# Mutations in a minibinder against a STAS/SEC14 domain-containing protein

The target is a STAS/SEC14 domain-containing protein from Cytophagales.

Target sequence: MLTVAANERYDLKCDLNKNRMFITIKGLWKSKEGYLEDLEDACRKMQSGFTIHVDLTSMKPCGDIGIVHEHAQNTLMRYGLANTAEVQEDRALLRLTMAKYSDKSGMKKRVFFSHAEAEQWLDSLAK

Starting binder sequence: NPKHVNPKTKKELIAEQKRIAKKALSQLQEVIEEMKKEGMSKKEIKEAGMVLYDNFETSFIKEFENKSDSKIVINSAKQIAKDVKKETKKLLAQ

Here is the predicted structure of the unmutated complex.
């Protein structure tokens, strides 16, 4: 597991054996300088066809989320993202807020309420 | 041999709208309190809270437009969304 970035707002880690990026958002999700640059650095560690595991269980959406998410999704897709497992708490506000952005990206995303189920699904796609 | 479950009735869809709206308001209140704890200004909290409401409203109405062609169900979703907007503004004014 290679750590590309880790700070008070997010972690970006890469598992080169699985060809999988792990993204964790921590607390109120506000713009933080360098996130999109760090994300692109993480993408450069991946091979095309990579998967991501996005942990939103500690995220609280705050304002500018749409613009940053659109740019992030475009970067991931440009580098050959194949599938996204997004782990959330089962919360109506978060689910409906995030649904708005997934409709625009063309990203192949599934939502989970368990990290184990998310990893199991992503692992099944590799086989 | 039917392979599909029966679709939800109008009554069931409206009850679902009310449950989702109630949960969303409770969760919005929690997020507002967290914004206060992180030291956000009243102006910042109001702006961020209204963006959250706008995103909720868009997705909420679209979800029920996708589930039903009924004007009763769709108009109920729109009215419930207006009620959520009013409560959101009250929360943000505090």
């Amino acid at each position: 597991m290679l750590t590309v970035a880790a700070n008070e707002r997010y972690d970006l880690k890469c598992d080169l054996n699985k060809n999988r990026m792990f993204i964790t958002i921590k607390g109120l999700w506000k713009s933080k300088e360098g996130y999109l640059e760090d994300l692109e650095d993480a993408c450069r560690k991946m091979q095309s066809g990579f998967t991501i595991h996005v942990d939103l269980t500690s995220m609280k959406p705050c304002g500018d989320i749409g613009i940053v998410h659109e740019h992030a999704q475009n970067t991931l897709m440009r580098y050959g993202l194949a599938n996204t497992a997004e782990v959330q708490e089962d919360r109506a506000l978060l689910r409906l807020t995030m649904a708005k952005y997934s409709d625009k990206s063309g990203m192949k995303k599934r939502v989970f309420f368990s990290h184990a189920e998310a990893e199991q699904w992503l692992d099944s796609l590799a086989k | 041999n039917p392979k599909h479950v029966n679709p939800k009735t109008k009554k069931e869809l409206i009850a679902e709208q009310k449950r989702i709206a109630k949960k969303a308001l409770s969760q919005l209140q929690e997020v507002i309190e967290e914004m206060k704890k992180e030291g956000m200004s009243k102006k910042e909290i109001k702006e961020a809270g209204m963006v959250l409401y706008d995103n909720f409203e868009t997705s909420f109405i679209k979800e029920f437009e996708n589930k039903s062609d009924s004007k009763i169900v769709i108009n109920s979703a729109k009215q419930i969304a207006k009620d959520v907007k009013k409560e959101t503004k009250k929360l943000l004014a505090q």

All structures and effects on binding described here are computed predictions, not measurements.

## Step 1: I20K

I20K is predicted to be deleterious, so the starting design remains the parent, the best design so far. I20, in binder helix 1, lies at the fringe of target A92, R95 and L96. The variant cannot be placed reliably on the target. A positive charge may be unwelcome beside R95 and the nonpolar L96.

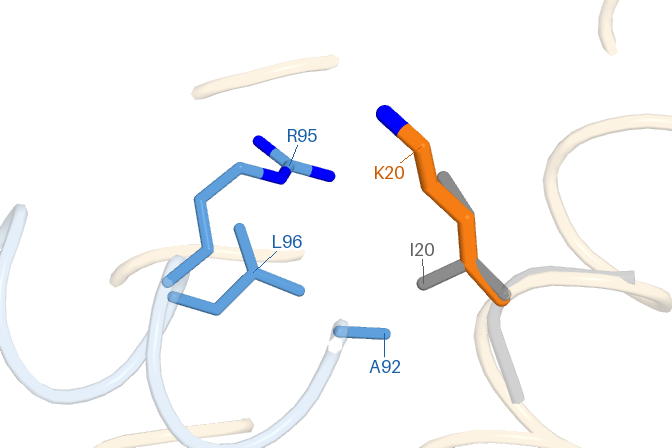
I20K laid onto the parent's pose near target A92, R95 and L96, with the old side chain gray, the new one orange and target residues blue, as in all close-ups. In every panel, a dashed line is a polar contact in that particular model; a bond that most other predictions lack is treated as absent in the text.

## Step 2: Q27N, Q29K, V51A

Together, Q27N, Q29K and V51A are predicted to be neutral and are not kept. In helix 1, N27 preserves the hydrogen bonds to the backbone of target A92 and L93 but no longer packs on R91, while position 29 stays off the target. In helix 2, A51 lies against target D64 as well as G63. Binder N55 loses its packing on target T97.

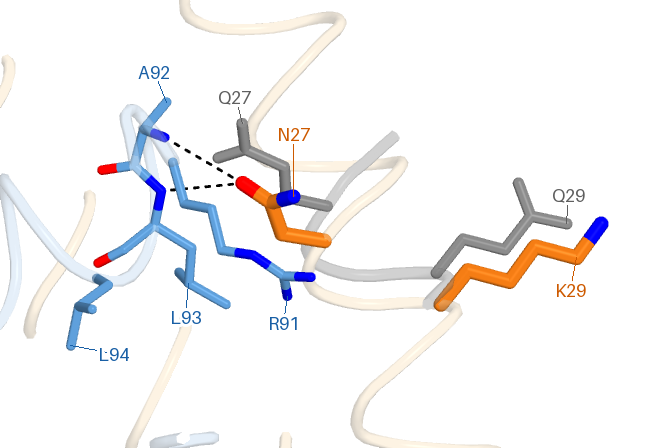
Q27N and Q29K with target R91, A92, L93 and L94.

## Step 3: S59L

S59L gives a predicted loss, and the parent stands. S59, in helix 2, rests on target L96 and hydrogen-bonds to its backbone. Leucine cannot make that side-chain bond, which may contribute, but the modelled complex is too uncertain to show its contacts.

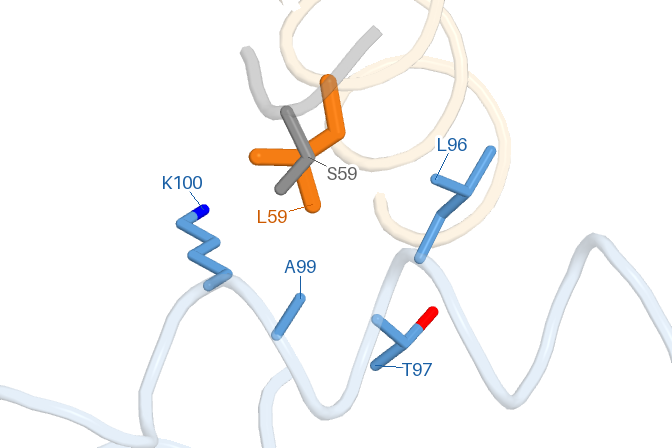
S59L with target L96, T97, A99 and K100.

## Step 4: E38L, L52E, F60V

The variant carrying E38L, L52E and F60V is predicted to bind more weakly and is discarded. In the parent, E38 forms a salt bridge with target R9 and packs on target L28, L52 packs on target P61, and F60 on target L96. No dependable binding mode emerges for the variant. Removing an ion pair, charging a nonpolar contact and shrinking another could each contribute.

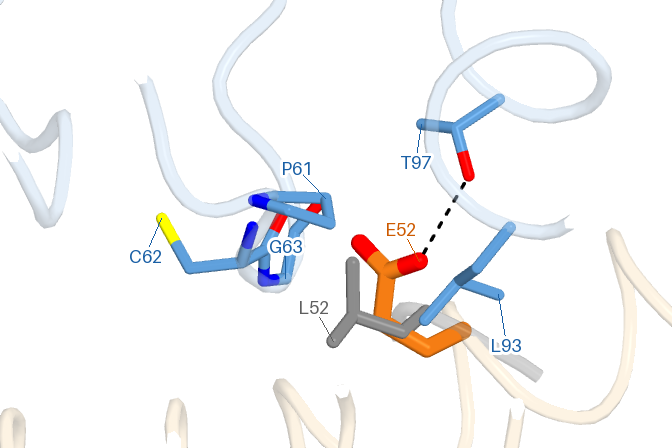
L52E with target P61, C62, G63, L93 and T97.

## Step 5: V51S

V51S leaves predicted binding essentially unchanged and is not adopted. Serine packs against target G63 as valine does, suggesting that this loop accepts a small side chain, polar or not.

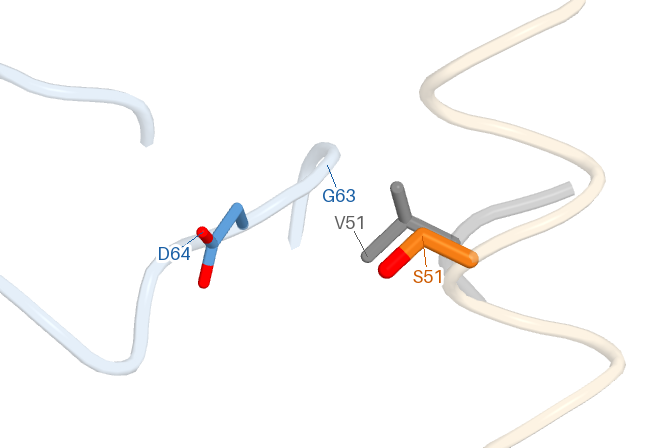
V51S with target G63 and D64.

## Step 6: S59W

Predicted binding is weaker with S59W, so serine stays. Tryptophan replaces the hydroxyl bonded to the backbone of target L96 with a large, rigid ring. As with leucine, the binder's placement becomes uncertain, and a poor fit against the target helix is only an inference.

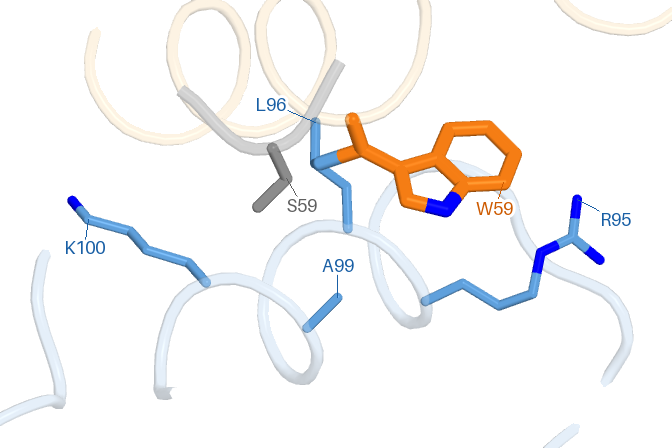
S59W with target R95, L96, A99 and K100.

## Step 7: E38Q, A48Y, E63Q

Combining E38Q, A48Y and E63Q produces a predicted loss, and none is retained. The glutamines remove the charges that pair with target R9 and R95, while tyrosine adds bulk where A48 in helix 2 meets target C62. Without a trustworthy model of the complex, lost salt bridges and crowding cannot be told apart as causes.

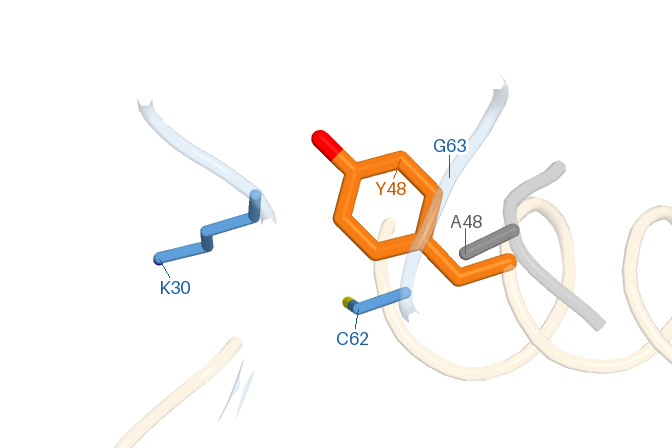
A48Y with target K30, C62 and G63.

## Step 8: K23Y, S59M, F60W

K23Y, S59M and F60W are jointly predicted to be neutral, leaving the parent in place. Y23 gives up the lysine's faint contact with target A92, W60 only grazes target L96, and binder N55 leaves target T97. M59 lacks the serine's hydrogen bond but packs on target L96, A99 and K100. A larger residue can therefore fit here, at least alongside these mutations, perhaps because methionine is flexible and unbranched.

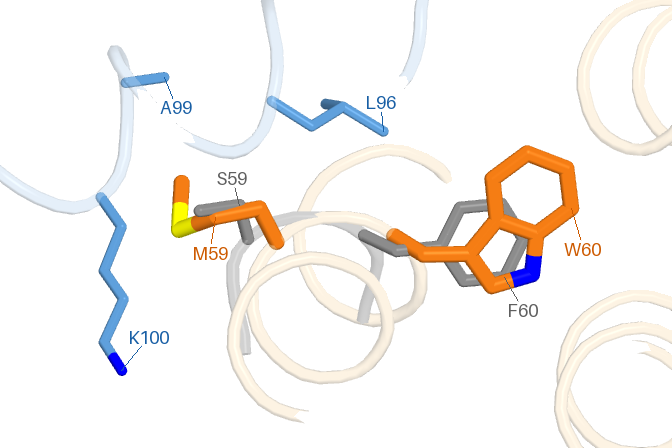
S59M and F60W with target L96, A99 and K100.

## Step 9: E30D

E30D brings neither a predicted gain nor a loss and is not carried forward. The shorter acid in helix 1 loses the salt bridge to target R91 and makes no lasting contact in its place. That ion pair appears to contribute little.

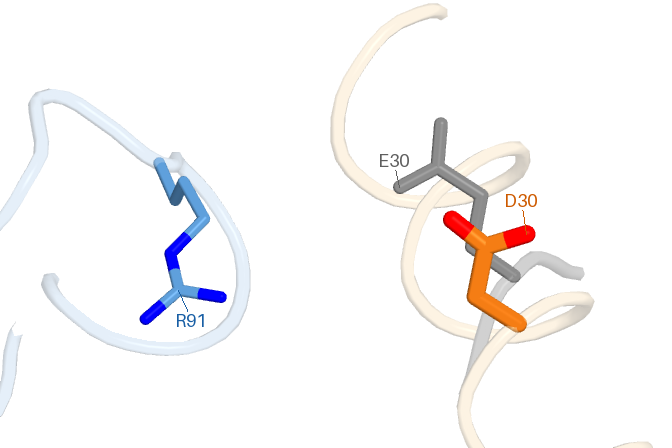
E30D with target R91.

## Step 10: F60I

Predicted binding is about the same with F60I, and the parent is unchanged. Isoleucine only brushes target L96, on which phenylalanine packs. Elsewhere, binder E38 gains a salt bridge to target K30 and binder N55 loses its packing on target T97. An aromatic ring seems dispensable here.

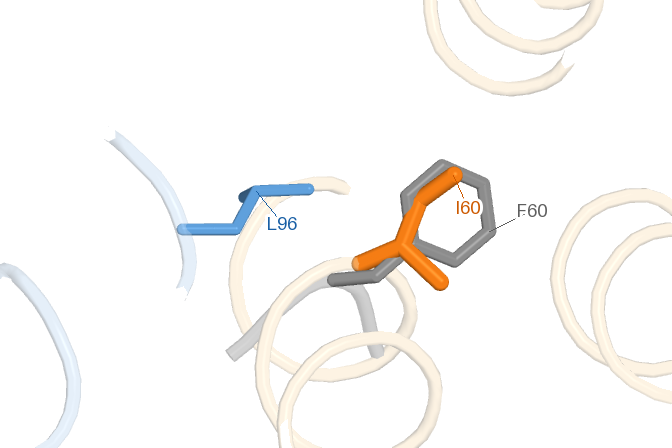
F60I with target L96.

## Step 11: T9Q

T9Q is predicted to be neutral and is set aside. Neither residue makes steady contact with the target from this binder loop, consistent with the lack of effect.

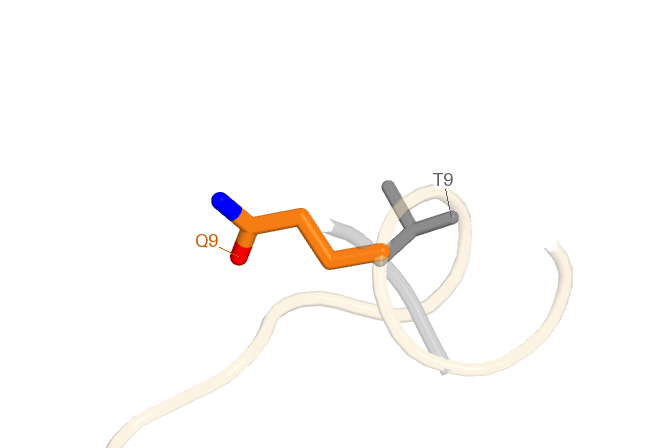
T9Q with the old binder laid onto the new pose and no target residue close enough to be drawn.

## Step 12: A24W

A24W gives a large predicted gain and becomes the new parent. Alanine in helix 1 scarcely reaches target A92 and L93, whereas tryptophan packs on both. The broad ring probably covers nonpolar surface on the target helix that a methyl group leaves exposed. Binder N55 also gains packing on target Y101, while binder F60 no longer packs on target L96.

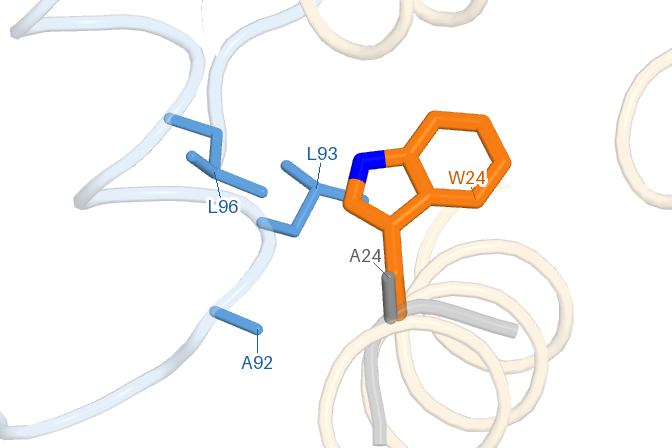
A24W with target A92, L93 and L96.

## Step 13: M40I, V51S, N55D

Added to the W24 parent, M40I, V51S and N55D are predicted to be beneficial, and all are carried forward. In the loop between the binder helices, I40 trades methionine's packing on target C62 for light contact with target L28 and K30. S51 adds a hydrogen bond to the backbone of target D64. D55 turns a hydrogen bond with target K100 into a salt bridge, though it no longer packs on Y101.

Elsewhere, binder V31 settles on target C62 and L93, binder L52 reaches L93, and binder S59 loses a hydrogen bond to the backbone of K100. This step alone cannot apportion the gain.

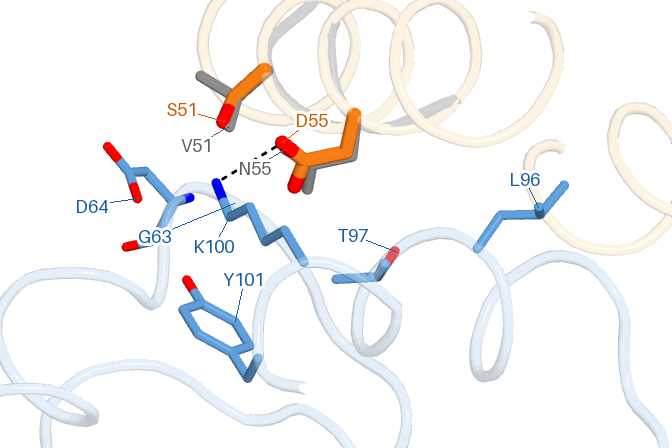
N55D and V51S with target G63, D64, L96, T97, K100 and Y101.

## Step 14: L28Y, E38D, D55S

With L28Y, E38D and D55S, predicted binding is weaker, so the step 13 design remains the parent. Binder Y28 loses the leucine's marginal contact with target L93. D38 no longer pairs with target R9 and hardly meets target L28, while S55 packs on target K100 without a salt bridge. Binder S59 regains its bond to the K100 backbone, but binder L52 leaves L93. The lost ion pairs are a plausible cause, though neither is tested alone.

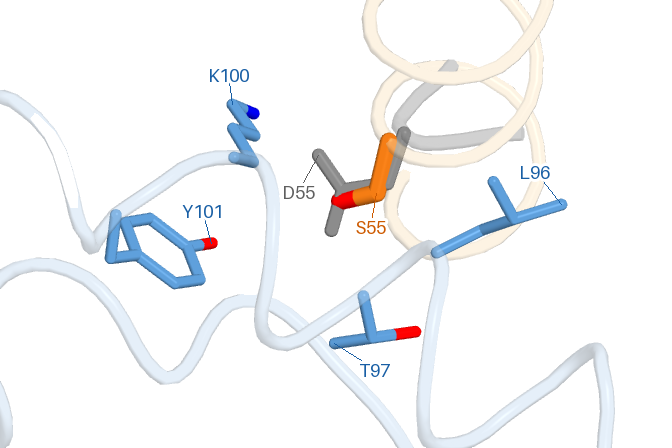
D55S with target L96, T97, K100 and Y101.

## Step 15: E34R

E34R causes a large predicted loss and is rejected. E34 in helix 1 packs on target L28 and K60 and forms a salt bridge with the lysine. Arginine keeps only the L28 contact, probably because K60 repels it. Packing of binder V31 on target C62 and of binder L52 on target L93 also disappears.

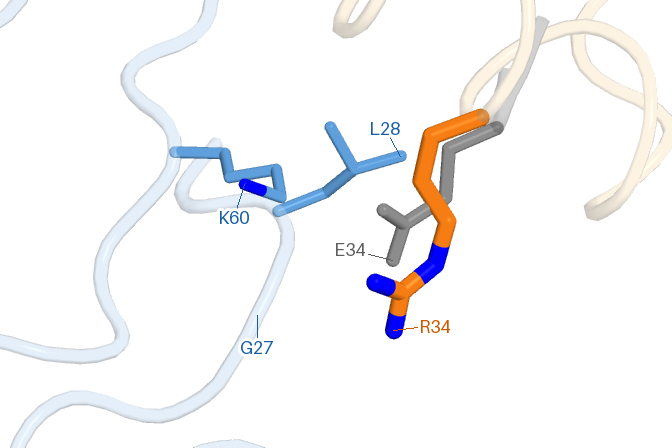
E34R with target G27, L28 and K60.

## Step 16: I40M

The reversion I40M is predicted to be deleterious, so isoleucine stays. Its own contacts with target L28 and K30 are faint, and methionine retains the latter. However, binder V31 loses target C62 and L93, and binder L52 loses L93, all contacts gained in step 13. This single mutation suggests that I40 contributes indirectly, perhaps by helping to seat the two helices.

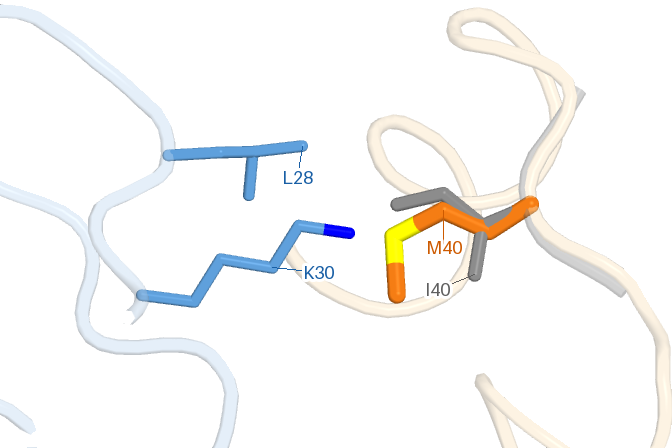
I40M with target L28 and K30.

## Step 17: L28M, E34D, M35F

L28M, E34D and M35F together are predicted to bind much more weakly and are dropped. Binder M28 packs on target L93, D34 keeps the salt bridge to target K60 but loses target L28, and F35 contacts target L28 and C62 as methionine does.

Binder K23 gains packing on target A92, and S51 and D55 gain hydrogen bonds to the target G63 backbone and T97, respectively. Against this, binder V31 loses C62 and L93, and E38 loses its salt bridge to target R9. Those losses may outweigh the additions, but no single mutation can be blamed.

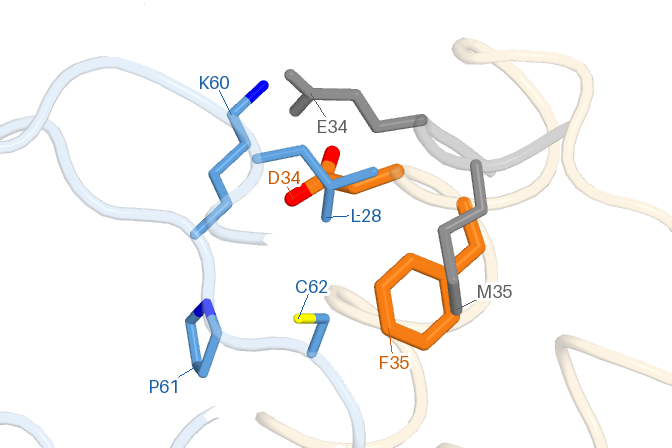
M35F and E34D with target L28, K60, P61 and C62.

## Step 18: L52I

A predicted loss follows L52I, and leucine is retained. Isoleucine keeps target P61 and L93 and adds C62. Binder L28 now packs on L93, but binder V31 no longer does. Branching nearer the backbone may disturb the fit around L93, although the contacts do not clearly explain the result.

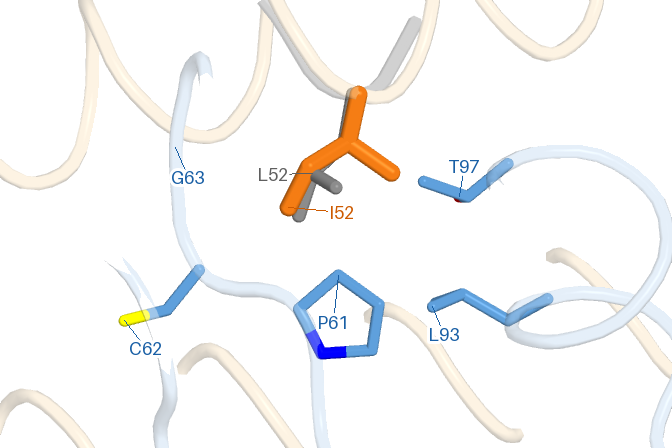
L52I with target P61, C62, G63, L93 and T97.

## Step 19: L28K

L28K is predicted to bind more weakly and is not kept. Both side chains make only glancing contact with target L93. Binder D55 gains packing on target T97, and binder S59 a hydrogen bond to the target K100 backbone, so the contacts leave the loss unexplained. Leucine may help support the binder's own fold.

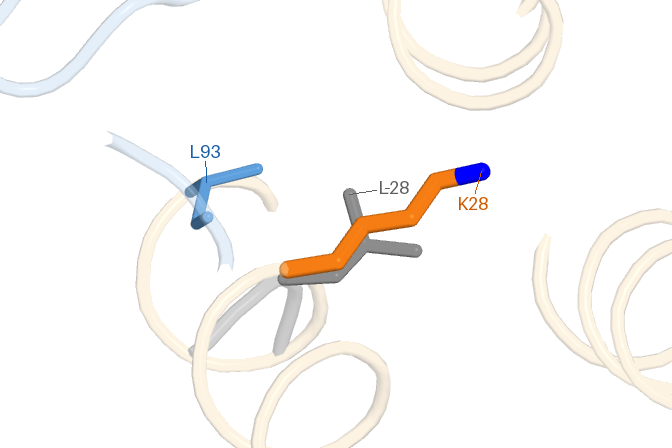
L28K with target L93.

## Final design

The best design overall is that of step 13, carrying A24W, M40I, V51S and N55D. Its interface is modelled with confidence, and it is predicted to bind much more tightly than the starting design.

Final binder sequence: NPKHVNPKTKKELIAEQKRIAKKWLSQLQEVIEEMKKEGISKKEIKEAGMSLYDDFETSFIKEFENKSDSKIVINSAKQIAKDVKKETKKLLAQ

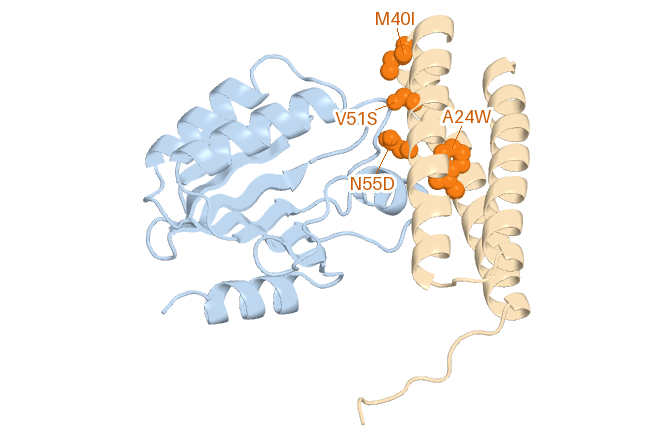
The final complex, with the target pale blue, the binder pale orange and side chains that differ from the start as orange spheres.

## What the predictions favor

The predictions favor nonpolar coverage of the target helix at A92, L93 and L96 and the loop at P61 and C62. Tryptophan at binder position 24 gives the clearest predicted gain, alongside packing by binder V31, M35, L52 and F56. Isoleucine is preferred to methionine at 40, leucine to isoleucine at 52, and leucine to lysine at 28. Binder Q27, S51 and S59 supply hydrogen bonds to the target backbone, though alanine and valine also fit at 51.

Around this patch, the favored design sets acids against the target's basic residues: binder E34 with K60, E38 with R9, D55 with K100 and E63 with R95. Support is strongest at 34, since the others change only in combinations. Binder K62 lies near target K104, a like-charge pairing that remains untested.

The predictions disfavor arginine at binder position 34, lysine at 20, and leucine or tryptophan at 59. Every variant that loses binder V31's packing on target C62 or L93 has weaker predicted binding than its parent, even when it adds contacts elsewhere, so that packing appears worth preserving.